# A Helical Patch on an ABM Domain, Worked Edit by Edit

A glutamate stands out on this site: an acidic side chain on a helix whose neighbors are mostly greasy alanines and leucines. A binder here has to satisfy one charge while covering a largely apolar surface. The target is a bacterial ABM domain-containing protein, and the site is built mainly from helices. The binder is a nanobody, a single antibody domain that makes contact through its loops, CDR1 to CDR3.

Every structure and every binding outcome below is calculated by a model; none has been measured in a laboratory.

Target sequence: MVVLVAHAHIKPESLPAYLELATAMLAPSQAEEPCITYEFFQHPTDPNHIVFVEEWTTRAGLQDHFEMPHFKEFVKATAALVESSNIRIYEVAGHEDL

Starting nanobody: QVQLVESGGGLVQAGDSLRLSCAASGLTFSNYVMGWFRQAPGREREFVASILRSGFPIYGTDSVKGRFAISRDNAKNTMYLQMNSLKPEDTAVYYCAAARFFSYDDDYDYWGQGTQVTVSS

Predicted starting complex, target first:
């Protein structure tokens, strides 16, 4: 299992467009067989700070996601809307629900 | 019943301008991404431009972006495509389309019948 955390800092004037495009990613990404969780959130005091939190069954499954048409379209459509971003992938041995 | 009706096509000369309109009915217009596609004889239908619910425009190529401008008027349930500096290569049937979510592909939910644009040299 892998966990992906992506931070994006959106140009202020571009936030409505970014949120619309990011929302469109949810259904097709969640329909991918290796996808466990696919969600994004807005920082409570910085609305231009968006965080994706994703869980995938395997690192290979996450790589397949990067090759999906909806992912490539998202990157193309949002490239000019983002000031900066970073992505971190965690390989995890397991999890515990509390 | 959803209907999309294009208008404003015609025959023009290279360098001329045209404004296409797409009137929508039978849907809550403000909830849809609206798009323009075009198809020349013997070619696949290609993405021209879309306008998001937020009013943000997305264009298919840099050539289109520099010459074409997409807009929407939610009060009139109408989308527009202003086409400037027209070239013979822009000759095609132009289709209006609507979807809940943006796509570069021609997989939109609703389609108009198309309007012919012909640009002579």
């Amino acid at each position: 299992m892998v966990v992906l955390v992506a931070h994006a800092h959106i140009k202020p004037e571009s936030l409505p467009a970014y949120l619309e495009l990011a929302t469109a990613m949810l259904a097709p990404s969640q329909a991918e067989e290796p996808c466990i969780t696919y969600e994004f959130f807005q920082h409570p005091t910085d609305p231009n700070h968006i965080v994706f939190v994703e869980e995938w069954t395997t690192r290979a499954g996450l790589q397949d996601h990067f090759e999906m048409p909806h992912f490539k379209e998202f990157v193309k459509a949002t490239a000019a809307l983002v000031e900066s971003s970073n992505i971190r992938i965690y390989e995890v041995a397991g999890h515990e629900d509390l | 019943q959803v209907q999309l009706v294009e208008s404003g096509g015609g025959l023009v000369q290279a360098g001329d301008s045209l404004r296409l309109s797409c009137a929508a009915s039978g849907l809550t217009f403000s909830n849809y991404v609206m798009g323009w596609f075009r198809q020349a004889p013997g070619r696949e239908r290609e993405f021209v431009a879309s306008i998001l619910r937020s009013g943000f425009p997305i264009y298919g190529t840099d050539s289109v972006k520099g010459r074409f401008a997409i807009s929407r008027d939610n009060a009139k349930n109408t989308m527009y495509l202003q086409m400037n500096s027209l070239k013979p290569e822009d000759t095609a049937v132009y289709y209006c389309a609507a979807a809940r979510f943006f796509s570069y592909d021609d997989d939109y939910d609703y389609w108009g019948q198309g309007t012919q644009v012909t640009v002579s040299s």

Residues are numbered sequentially along each chain as shown. The glutamate is target Glu20. A second acidic residue, target Glu73, lies on another helix of the site. The starting nanobody is the first current lead. Each step edits the current lead, and the edits are kept only if the predicted outcome improves.

## Step 1

Binder Val33 is in CDR1 and Phe56 in CDR2. What happens with p.Val33Lys and p.Phe56Leu together?

Predicted binding is strongly reduced, and the current lead stays. In the lead, Val33 only grazes target Glu20, while Phe56 lies against target Ala17 and Leu81. With both edits, the model no longer places the binder reliably, so there are no new contacts to read. Leu56 is greasy but smaller than phenylalanine, which may leave the apolar surface less well covered. The pair does not show which edit matters more.

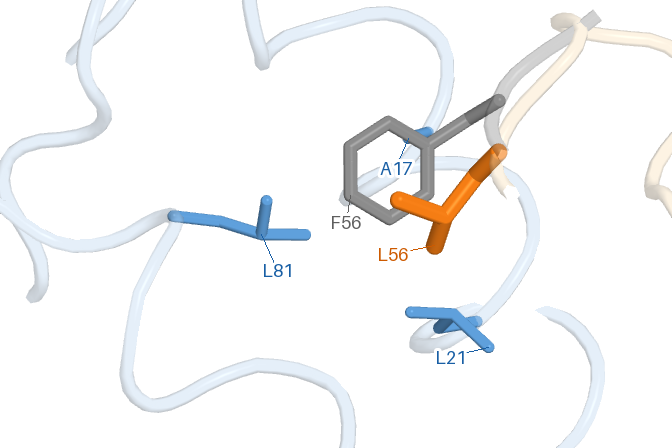
Close-up of p.Phe56Leu with target Ala17, Leu21 and Leu81; the old side chain is gray, the new one orange and the target residues blue. These views use one predicted model apiece and draw its polar contacts as dashes; the text follows the consensus of the predictions, so the two can differ.

## Step 2

What if p.Leu52Pro in CDR2 is combined with p.Phe101Trp and p.Tyr104Arg in CDR3?

The predicted effect is strongly negative, so nothing carries forward. Three contacts are at stake: Leu52 against target Ala17, Glu20 and Leu21; Phe101 against target Ala24; and Tyr104 against target Glu73 and Lys76. None can be traced in the variant, whose placement is uncertain. One plausible factor is charge, since Arg104 would sit near the like-charged Lys76, although Glu73 is also close by. Three edits at once leave the cause open.

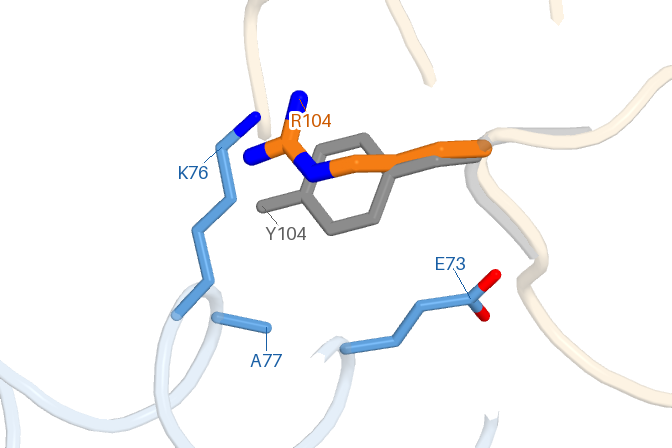
Close-up of p.Tyr104Arg, laid onto the earlier design's pose, with target Glu73, Lys76 and Ala77.

## Step 3

CDR2 holds Leu52 and Ser54 two positions apart. How does the site take p.Leu52His with p.Ser54Arg?

There is a large predicted loss, and the current lead is unchanged. Leu52 covers target Ala17, Glu20 and Leu21. Ser54 rests on target Pro16, and its backbone hydrogen-bonds to target Glu20. The model finds no dependable arrangement for the double variant. A likely contributor is that histidine is more polar than leucine and so suits the apolar part of this surface less well. The share owed to Arg54 cannot be separated.

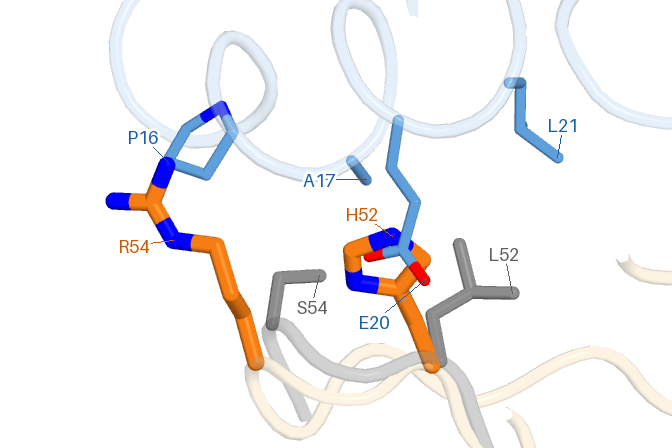
Close-up of p.Leu52His and p.Ser54Arg, laid onto the earlier design's pose, with target Pro16, Ala17, Glu20 and Leu21.

## Step 4

Take position 56 by itself. Can methionine replace the aromatic ring, as p.Phe56Met?

On its own, this edit brings a large predicted loss of binding. It is not kept. Phe56 contacts target Ala17 and Leu81, and the methionine version has no trustworthy placement to compare with it. Methionine is also apolar, so greasiness alone does not account for the result. The missing ring may matter in this background, but the contacts do not settle it.

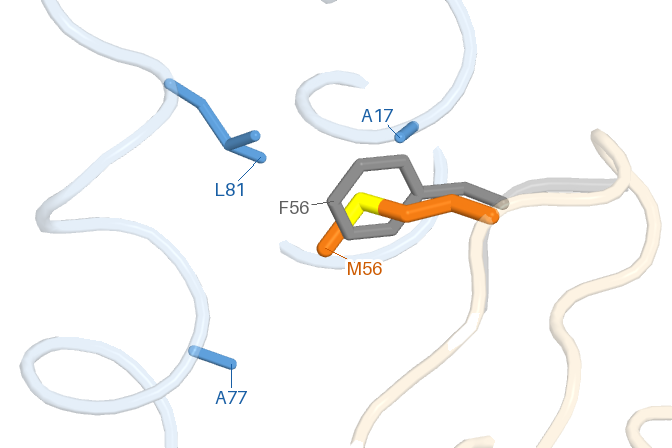
Close-up of p.Phe56Met with target Ala17, Ala77 and Leu81.

## Step 5

Now two neighbors in CDR2 change: p.Leu52Ile and p.Arg53Tyr. Does the site accept them?

Predicted binding falls sharply, and the current lead remains in place. Arg53 has the closest dealings with target Glu20: a salt bridge, side-chain packing and a hydrogen bond from its own backbone. Leu52 sits beside it on target Ala17, Glu20 and Leu21. No reliable pose emerges for the variant. Tyrosine has no positive charge to offer Glu20, which probably hurts. Ile52 may contribute too, and this pairing cannot tell.

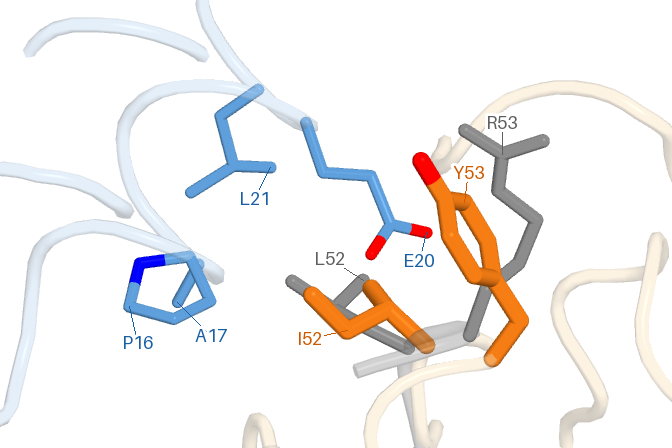
Close-up of p.Leu52Ile and p.Arg53Tyr, laid onto the earlier design's pose, with target Pro16, Ala17, Glu20 and Leu21.

## Step 6

Target Glu20 is acidic and binder Leu52 touches it. Would a lysine there do better, as p.Leu52Lys alone?

The predicted effect is negative, and large. The edit is dropped. Leu52 spans target Ala17 and Leu21 as well as Glu20, and with Lys52 the model cannot settle on a binding arrangement. The likely reason is that a charged side chain is a poor match for the two greasy neighbors, even with an acid nearby. Because the edit stands alone, the predicted loss belongs to it.

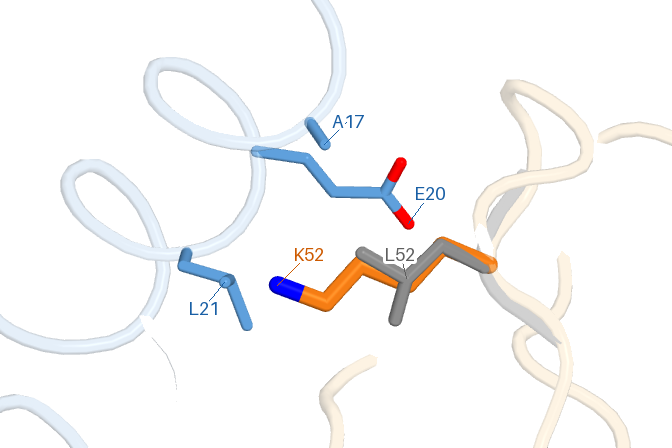
Close-up of p.Leu52Lys, laid onto the earlier design's pose, with target Ala17, Glu20 and Leu21.

## Step 7

Binder Phe102, in CDR3, lies against target Leu21. What does p.Phe102Ile do?

This single edit causes a large predicted loss, so Phe102 stays in the current lead. The original ring packs on Leu21, and the isoleucine variant gives no firm pose in which to look for a replacement contact. Isoleucine is greasy but smaller and not aromatic, so the position may depend on the size or flatness of the ring.

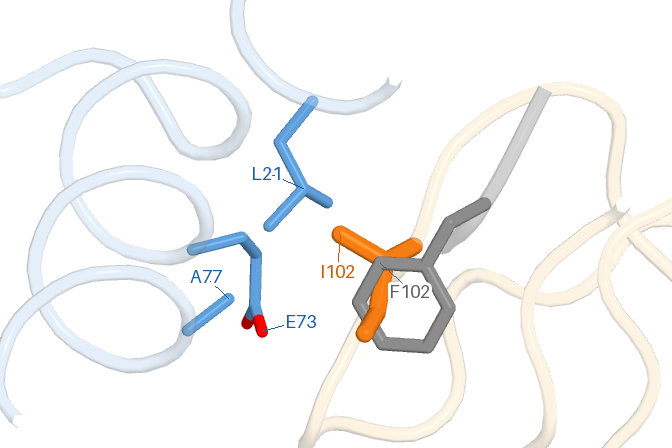
Close-up of p.Phe102Ile with target Leu21, Glu73 and Ala77.

## Step 8

Three edits come together: p.Arg53Ala and p.Ser54Tyr in CDR2, and p.Phe102Tyr in CDR3. What is the result?

Binding is predicted to be far weaker, and the current lead holds. Before the edits, Arg53 forms its salt bridge with target Glu20, Ser54 sits on target Pro16, and Phe102 covers target Leu21. Afterward, the position of the binder is no longer well defined. Alanine removes the charge that faces Glu20, a probable cost. The other two edits may add to it, and their effects are not isolated.

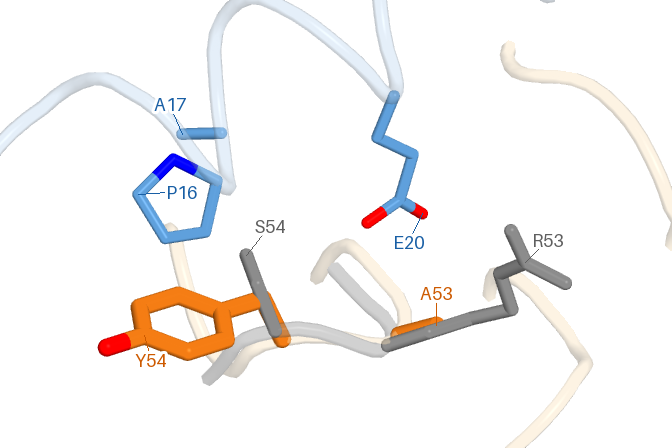
Close-up of p.Ser54Tyr and p.Arg53Ala with target Pro16, Ala17 and Glu20.

## Step 9

Would leucine serve at position 102, facing a leucine on the target? The edit is p.Phe102Leu, alone.

It gives another large predicted loss, and the edit is not carried forward. Phe102 packs on target Leu21, whereas the model offers no secure placement with Leu102. As with isoleucine, the new side chain is apolar but has no ring. That strengthens the inference that an aromatic side chain is favored here.

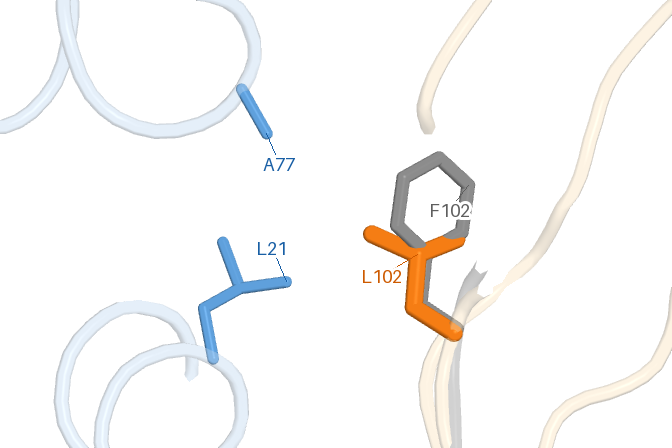
Close-up of p.Phe102Leu, laid onto the earlier design's pose, with target Leu21 and Ala77.

## Step 10

What if the positive charge at 53 becomes a greasy side chain while the acid at 105 grows longer: p.Arg53Leu with p.Asp105Glu?

Predicted binding is reduced, though less severely than in the steps so far. The current lead stays. This time the pose survives and can be compared. Leu53 keeps the backbone hydrogen bond to target Glu20 and still packs on it, but the salt bridge is gone. Glu105, like Asp105 before it, places a negative charge near target Glu73. Losing the charge pairing with Glu20 is the likeliest cost, though the two edits are not separated.

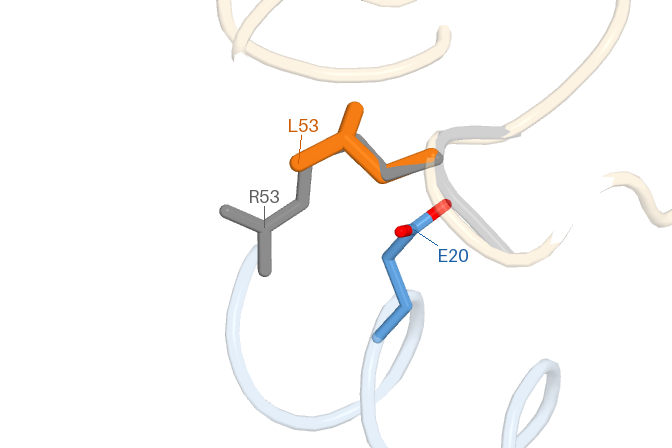
Close-up of p.Arg53Leu with target Glu20.

## Step 11

Keep a positive charge at 53 but change its carrier, p.Arg53Lys, and trim CDR3 with p.Ser103Gly. Does the balance shift?

There is a predicted gain, and both edits enter the current lead. Lys53 keeps the backbone hydrogen bond to target Glu20 and the packing on it, although the salt bridge listed for arginine does not reappear. Position 103 barely meets target Glu73 either way. The positive charge near Glu20 suits the site, but the contacts do not explain why the pair is better than the original.

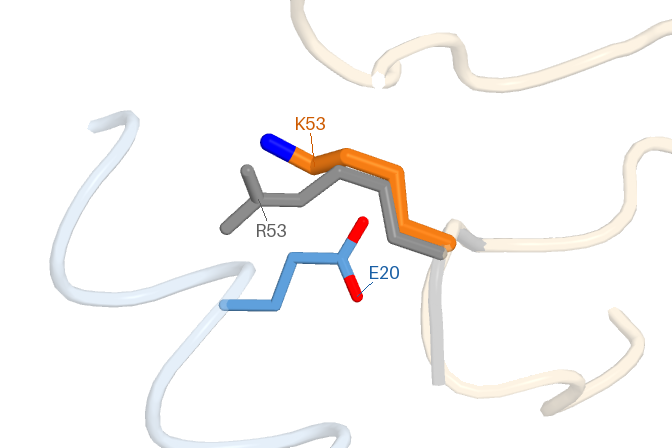
Close-up of p.Arg53Lys with target Glu20.

## Step 12

Methionine returns at 56, now in company: p.Val33Ala, p.Phe56Met and p.Phe101Ile. How does this trio fare?

Predicted binding is improved, and all three edits are kept. Met56 touches target Ala17, Leu21, Ala77 and Leu81, where Phe56 reached only Ala17 and Leu81. Ile101 packs on target Thr23 as well as Ala24, and Ala33 still only brushes Glu20. Elsewhere, Ser54 gains contact with Ala17, Tyr104 gives up Lys76, and Asp105 is no longer close to Glu73. Wider apolar contact probably helps. Since Phe56Met alone fared badly in the starting background, its effect appears to depend on the residues around it.

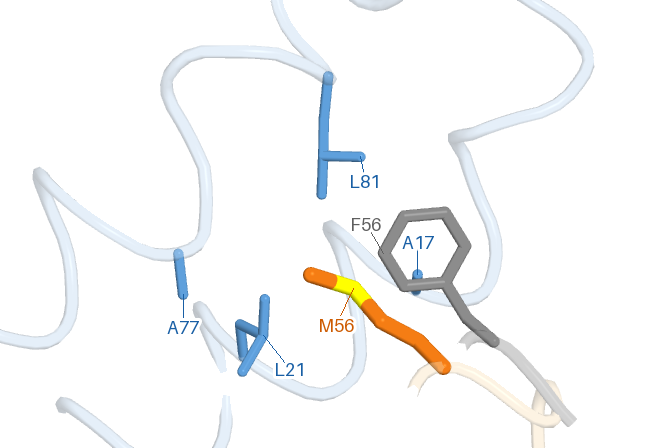
Close-up of p.Phe56Met with target Ala17, Leu21, Ala77 and Leu81.

## Step 13

Two conservative changes in CDR2 follow: p.Leu52Met and p.Ile58Val. Are they tolerated?

The predicted loss is large, and neither edit is kept. In the current lead, Leu52 packs on target Glu20 and Leu21, while Ile58 makes only marginal contact with target Leu21 and Ala77. The variant has no reliable pose. All the side chains involved are apolar, so simple polarity offers no explanation, and the contacts do not supply one.

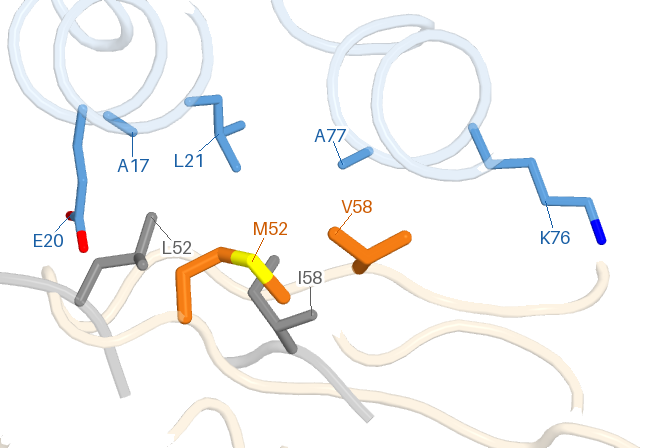
Close-up of p.Leu52Met and p.Ile58Val with target Ala17, Glu20, Leu21, Lys76 and Ala77.

## Step 14

What follows from p.Ser54Gly, p.Phe102Ile and p.Tyr104Trp together?

Predicted binding drops steeply, leaving the current lead as it was. Ser54 packs on target Pro16 and Ala17, with its backbone hydrogen-bonded to target Glu20. Phe102 covers target Leu21, and Tyr104 both packs on and hydrogen-bonds to target Glu73. The model cannot place the triple variant with any assurance. Ile102 again lacks the ring, which is a reasonable suspect, but the other two edits may share the blame.

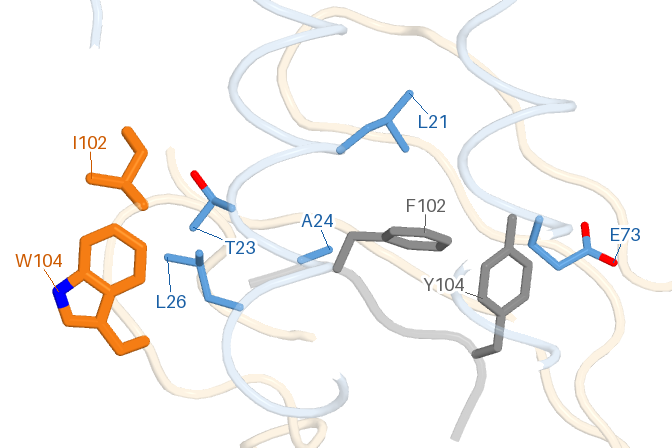
Close-up of p.Tyr104Trp and p.Phe102Ile, laid onto the earlier design's pose, with target Leu21, Thr23, Ala24, Leu26 and Glu73.

## Step 15

Asp105, in CDR3, has no steady contact with the target in the current lead. What does p.Asp105Tyr change?

This edit alone gives a predicted gain, and it joins the current lead. Tyr105 packs on target Pro69 and His70, and its side chain hydrogen-bonds to His70, including the backbone there. Nearby, the side chain of Tyr104 gains a hydrogen bond to the backbone of target Leu21 and packing on Leu21 and Ala24. An aromatic side chain with a hydroxyl can both pack and hydrogen-bond, which plausibly explains the improvement.

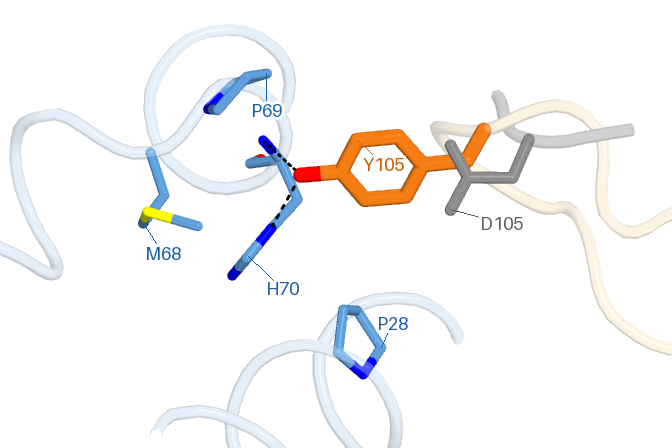
Close-up of p.Asp105Tyr with target Pro28, Met68, Pro69 and His70.

## Step 16

Consider p.Ser54His in CDR2 with p.Tyr104Lys in CDR3. What becomes of the contacts around them?

A large predicted loss follows, and the current lead stands. Tyr104 is now a hub: it packs on target Leu21, Ala24, Met25, His70, Glu73 and Phe74, and hydrogen-bonds to the backbone of Leu21. Ser54 packs on target Pro16 and Ala17 and hydrogen-bonds to Glu20 through both backbone and side chain. None of this can be confirmed in the variant, whose pose is unreliable. Lysine has no ring to spread over the greasy neighbors, a likely handicap, but His54 is not ruled out.

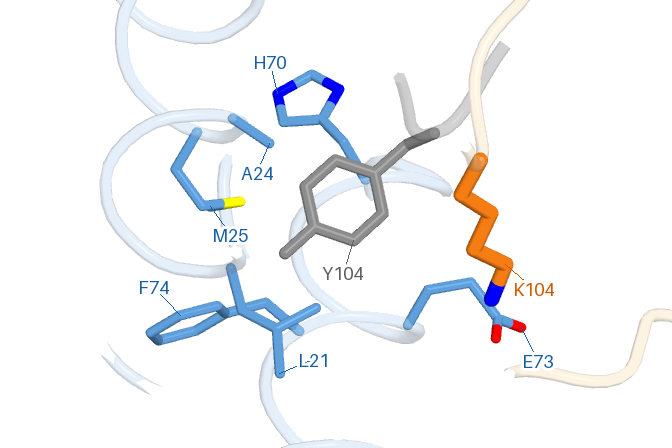
Close-up of p.Tyr104Lys, laid onto the earlier design's pose, with target Leu21, Ala24, Met25, His70, Glu73 and Phe74.

## Step 17

One edit here restores an earlier residue: p.Tyr105Asp, alongside p.Ser54Phe and p.Phe102Tyr. Where does that leave the design?

The predicted effect is strongly negative, so the current lead is retained. Tyr105 had supplied the packing on target Pro69 and His70 and the hydrogen bonds to His70. Phe102 packed on target Leu21 and Ala24, and Ser54 on Pro16 and Ala17. The variant yields no dependable pose. Aspartate is too small and too polar to replace the tyrosine's packing, a probable part of the loss. The rest cannot be apportioned.

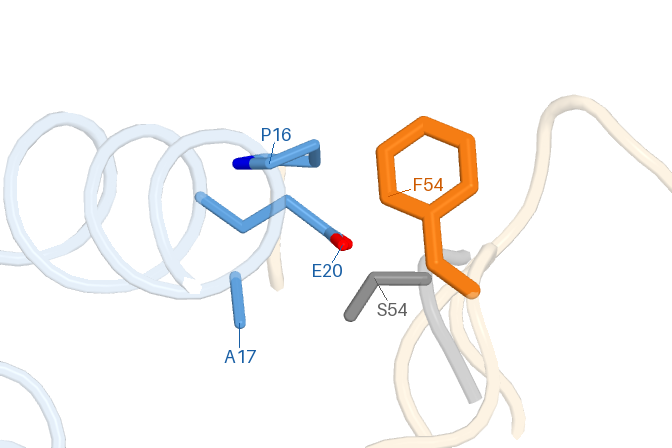
Close-up of p.Ser54Phe, laid onto the earlier design's pose, with target Pro16, Ala17 and Glu20.

## Step 18

How much do the two CDR3 rings matter as a pair? The edits are p.Phe102Ser and p.Tyr104Arg.

Predicted binding is greatly reduced, and neither edit survives. Phe102 had packed on target Leu21 and Ala24, and Tyr104 on the broad patch running from Leu21 to Phe74. With both rings gone, the model has no settled placement. Serine is small and polar and arginine is charged, so apolar cover is probably lost, though the split between the two is unknown.

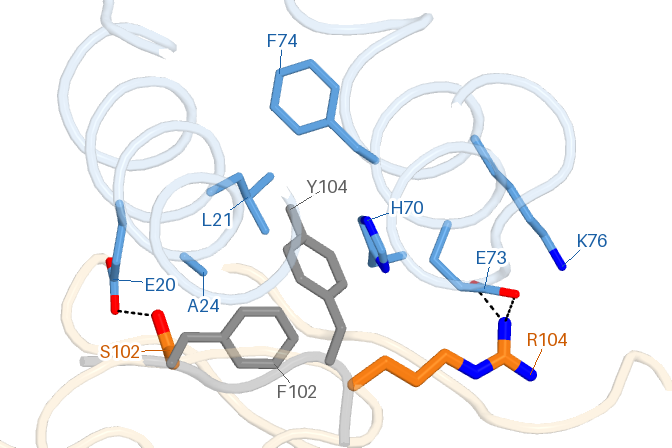
Close-up of p.Tyr104Arg and p.Phe102Ser with target Glu20, Leu21, Ala24, His70, Glu73, Phe74 and Lys76.

## Step 19

Finally, two CDR2 edits: p.Ser54Ala and p.Ile58Leu. Does losing the serine hydroxyl matter?

Predicted binding is improved, and both edits are adopted. Ala54 still packs on target Pro16 and Ala17 and keeps its backbone hydrogen bond to target Glu20. Only the side-chain hydrogen bond to Glu20 disappears. Leu58, like Ile58, barely reaches Leu21 and Ala77. A small apolar side chain seems to suit position 54, but the listed contacts do not account for the gain.

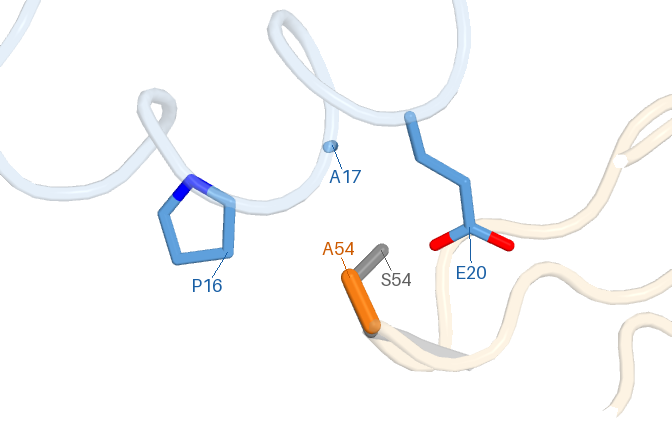
Close-up of p.Ser54Ala with target Pro16, Ala17 and Glu20.

## What this target wants from a binder

The design from step 19 is the overall best, with a large predicted gain over the starting nanobody. It differs by Val33Ala, Arg53Lys, Ser54Ala, Phe56Met, Ile58Leu, Phe101Ile, Ser103Gly and Asp105Tyr.

Final nanobody: QVQLVESGGGLVQAGDSLRLSCAASGLTFSNYAMGWFRQAPGREREFVASILKAGMPLYGTDSVKGRFAISRDNAKNTMYLQMNSLKPEDTAVYYCAAARIFGYYDDYDYWGQGTQVTVSS

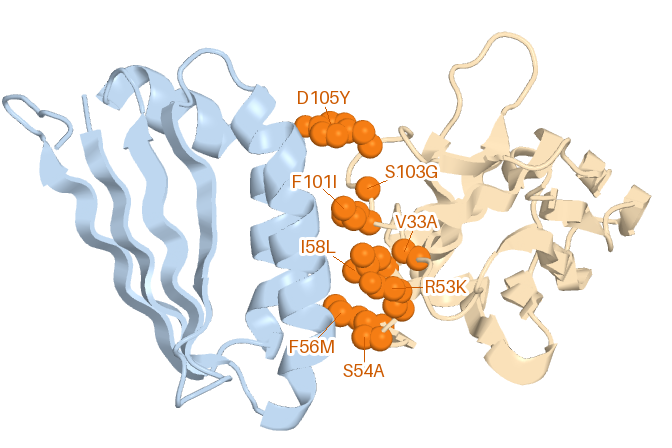
The whole final complex, with the target pale blue, the binder pale orange and the side chains that differ from the start shown as orange spheres.

The predictions favor apolar cover over the target helices, a positive charge near Glu20 and an aromatic reach to His70.

In CDR2, position 52 favors leucine. Proline, histidine, isoleucine, lysine and methionine all accompany large predicted losses, though only lysine was tried alone. Position 53 favors a positive charge beside Glu20, while leucine, tyrosine and alanine all appear in weaker predicted combinations. Position 54 favors a small residue, serine or alanine. Larger side chains there, and glycine, appear only in losing combinations. Position 56 needs an apolar side chain, but the choice depends on context: methionine loses alone in the starting background and gains alongside Ala33 and Ile101.

In CDR3, position 102 favors phenylalanine most clearly, since isoleucine and leucine each fail alone; tyrosine and serine fail only in company. Position 104 favors tyrosine, with arginine, lysine and tryptophan all in losing combinations. Position 105 favors tyrosine, whose predicted gain is isolated and comes with contacts to Pro69 and His70. Position 101 accepts isoleucine near Thr23 and Ala24, though its own effect is not isolated.

What to avoid, on these predictions, is a charge in place of Leu52, loss of the ring at 102, and an acidic residue at 105, where it misses the contacts tyrosine makes. Where edits came together, these lessons remain provisional, and single changes would be the way to test them.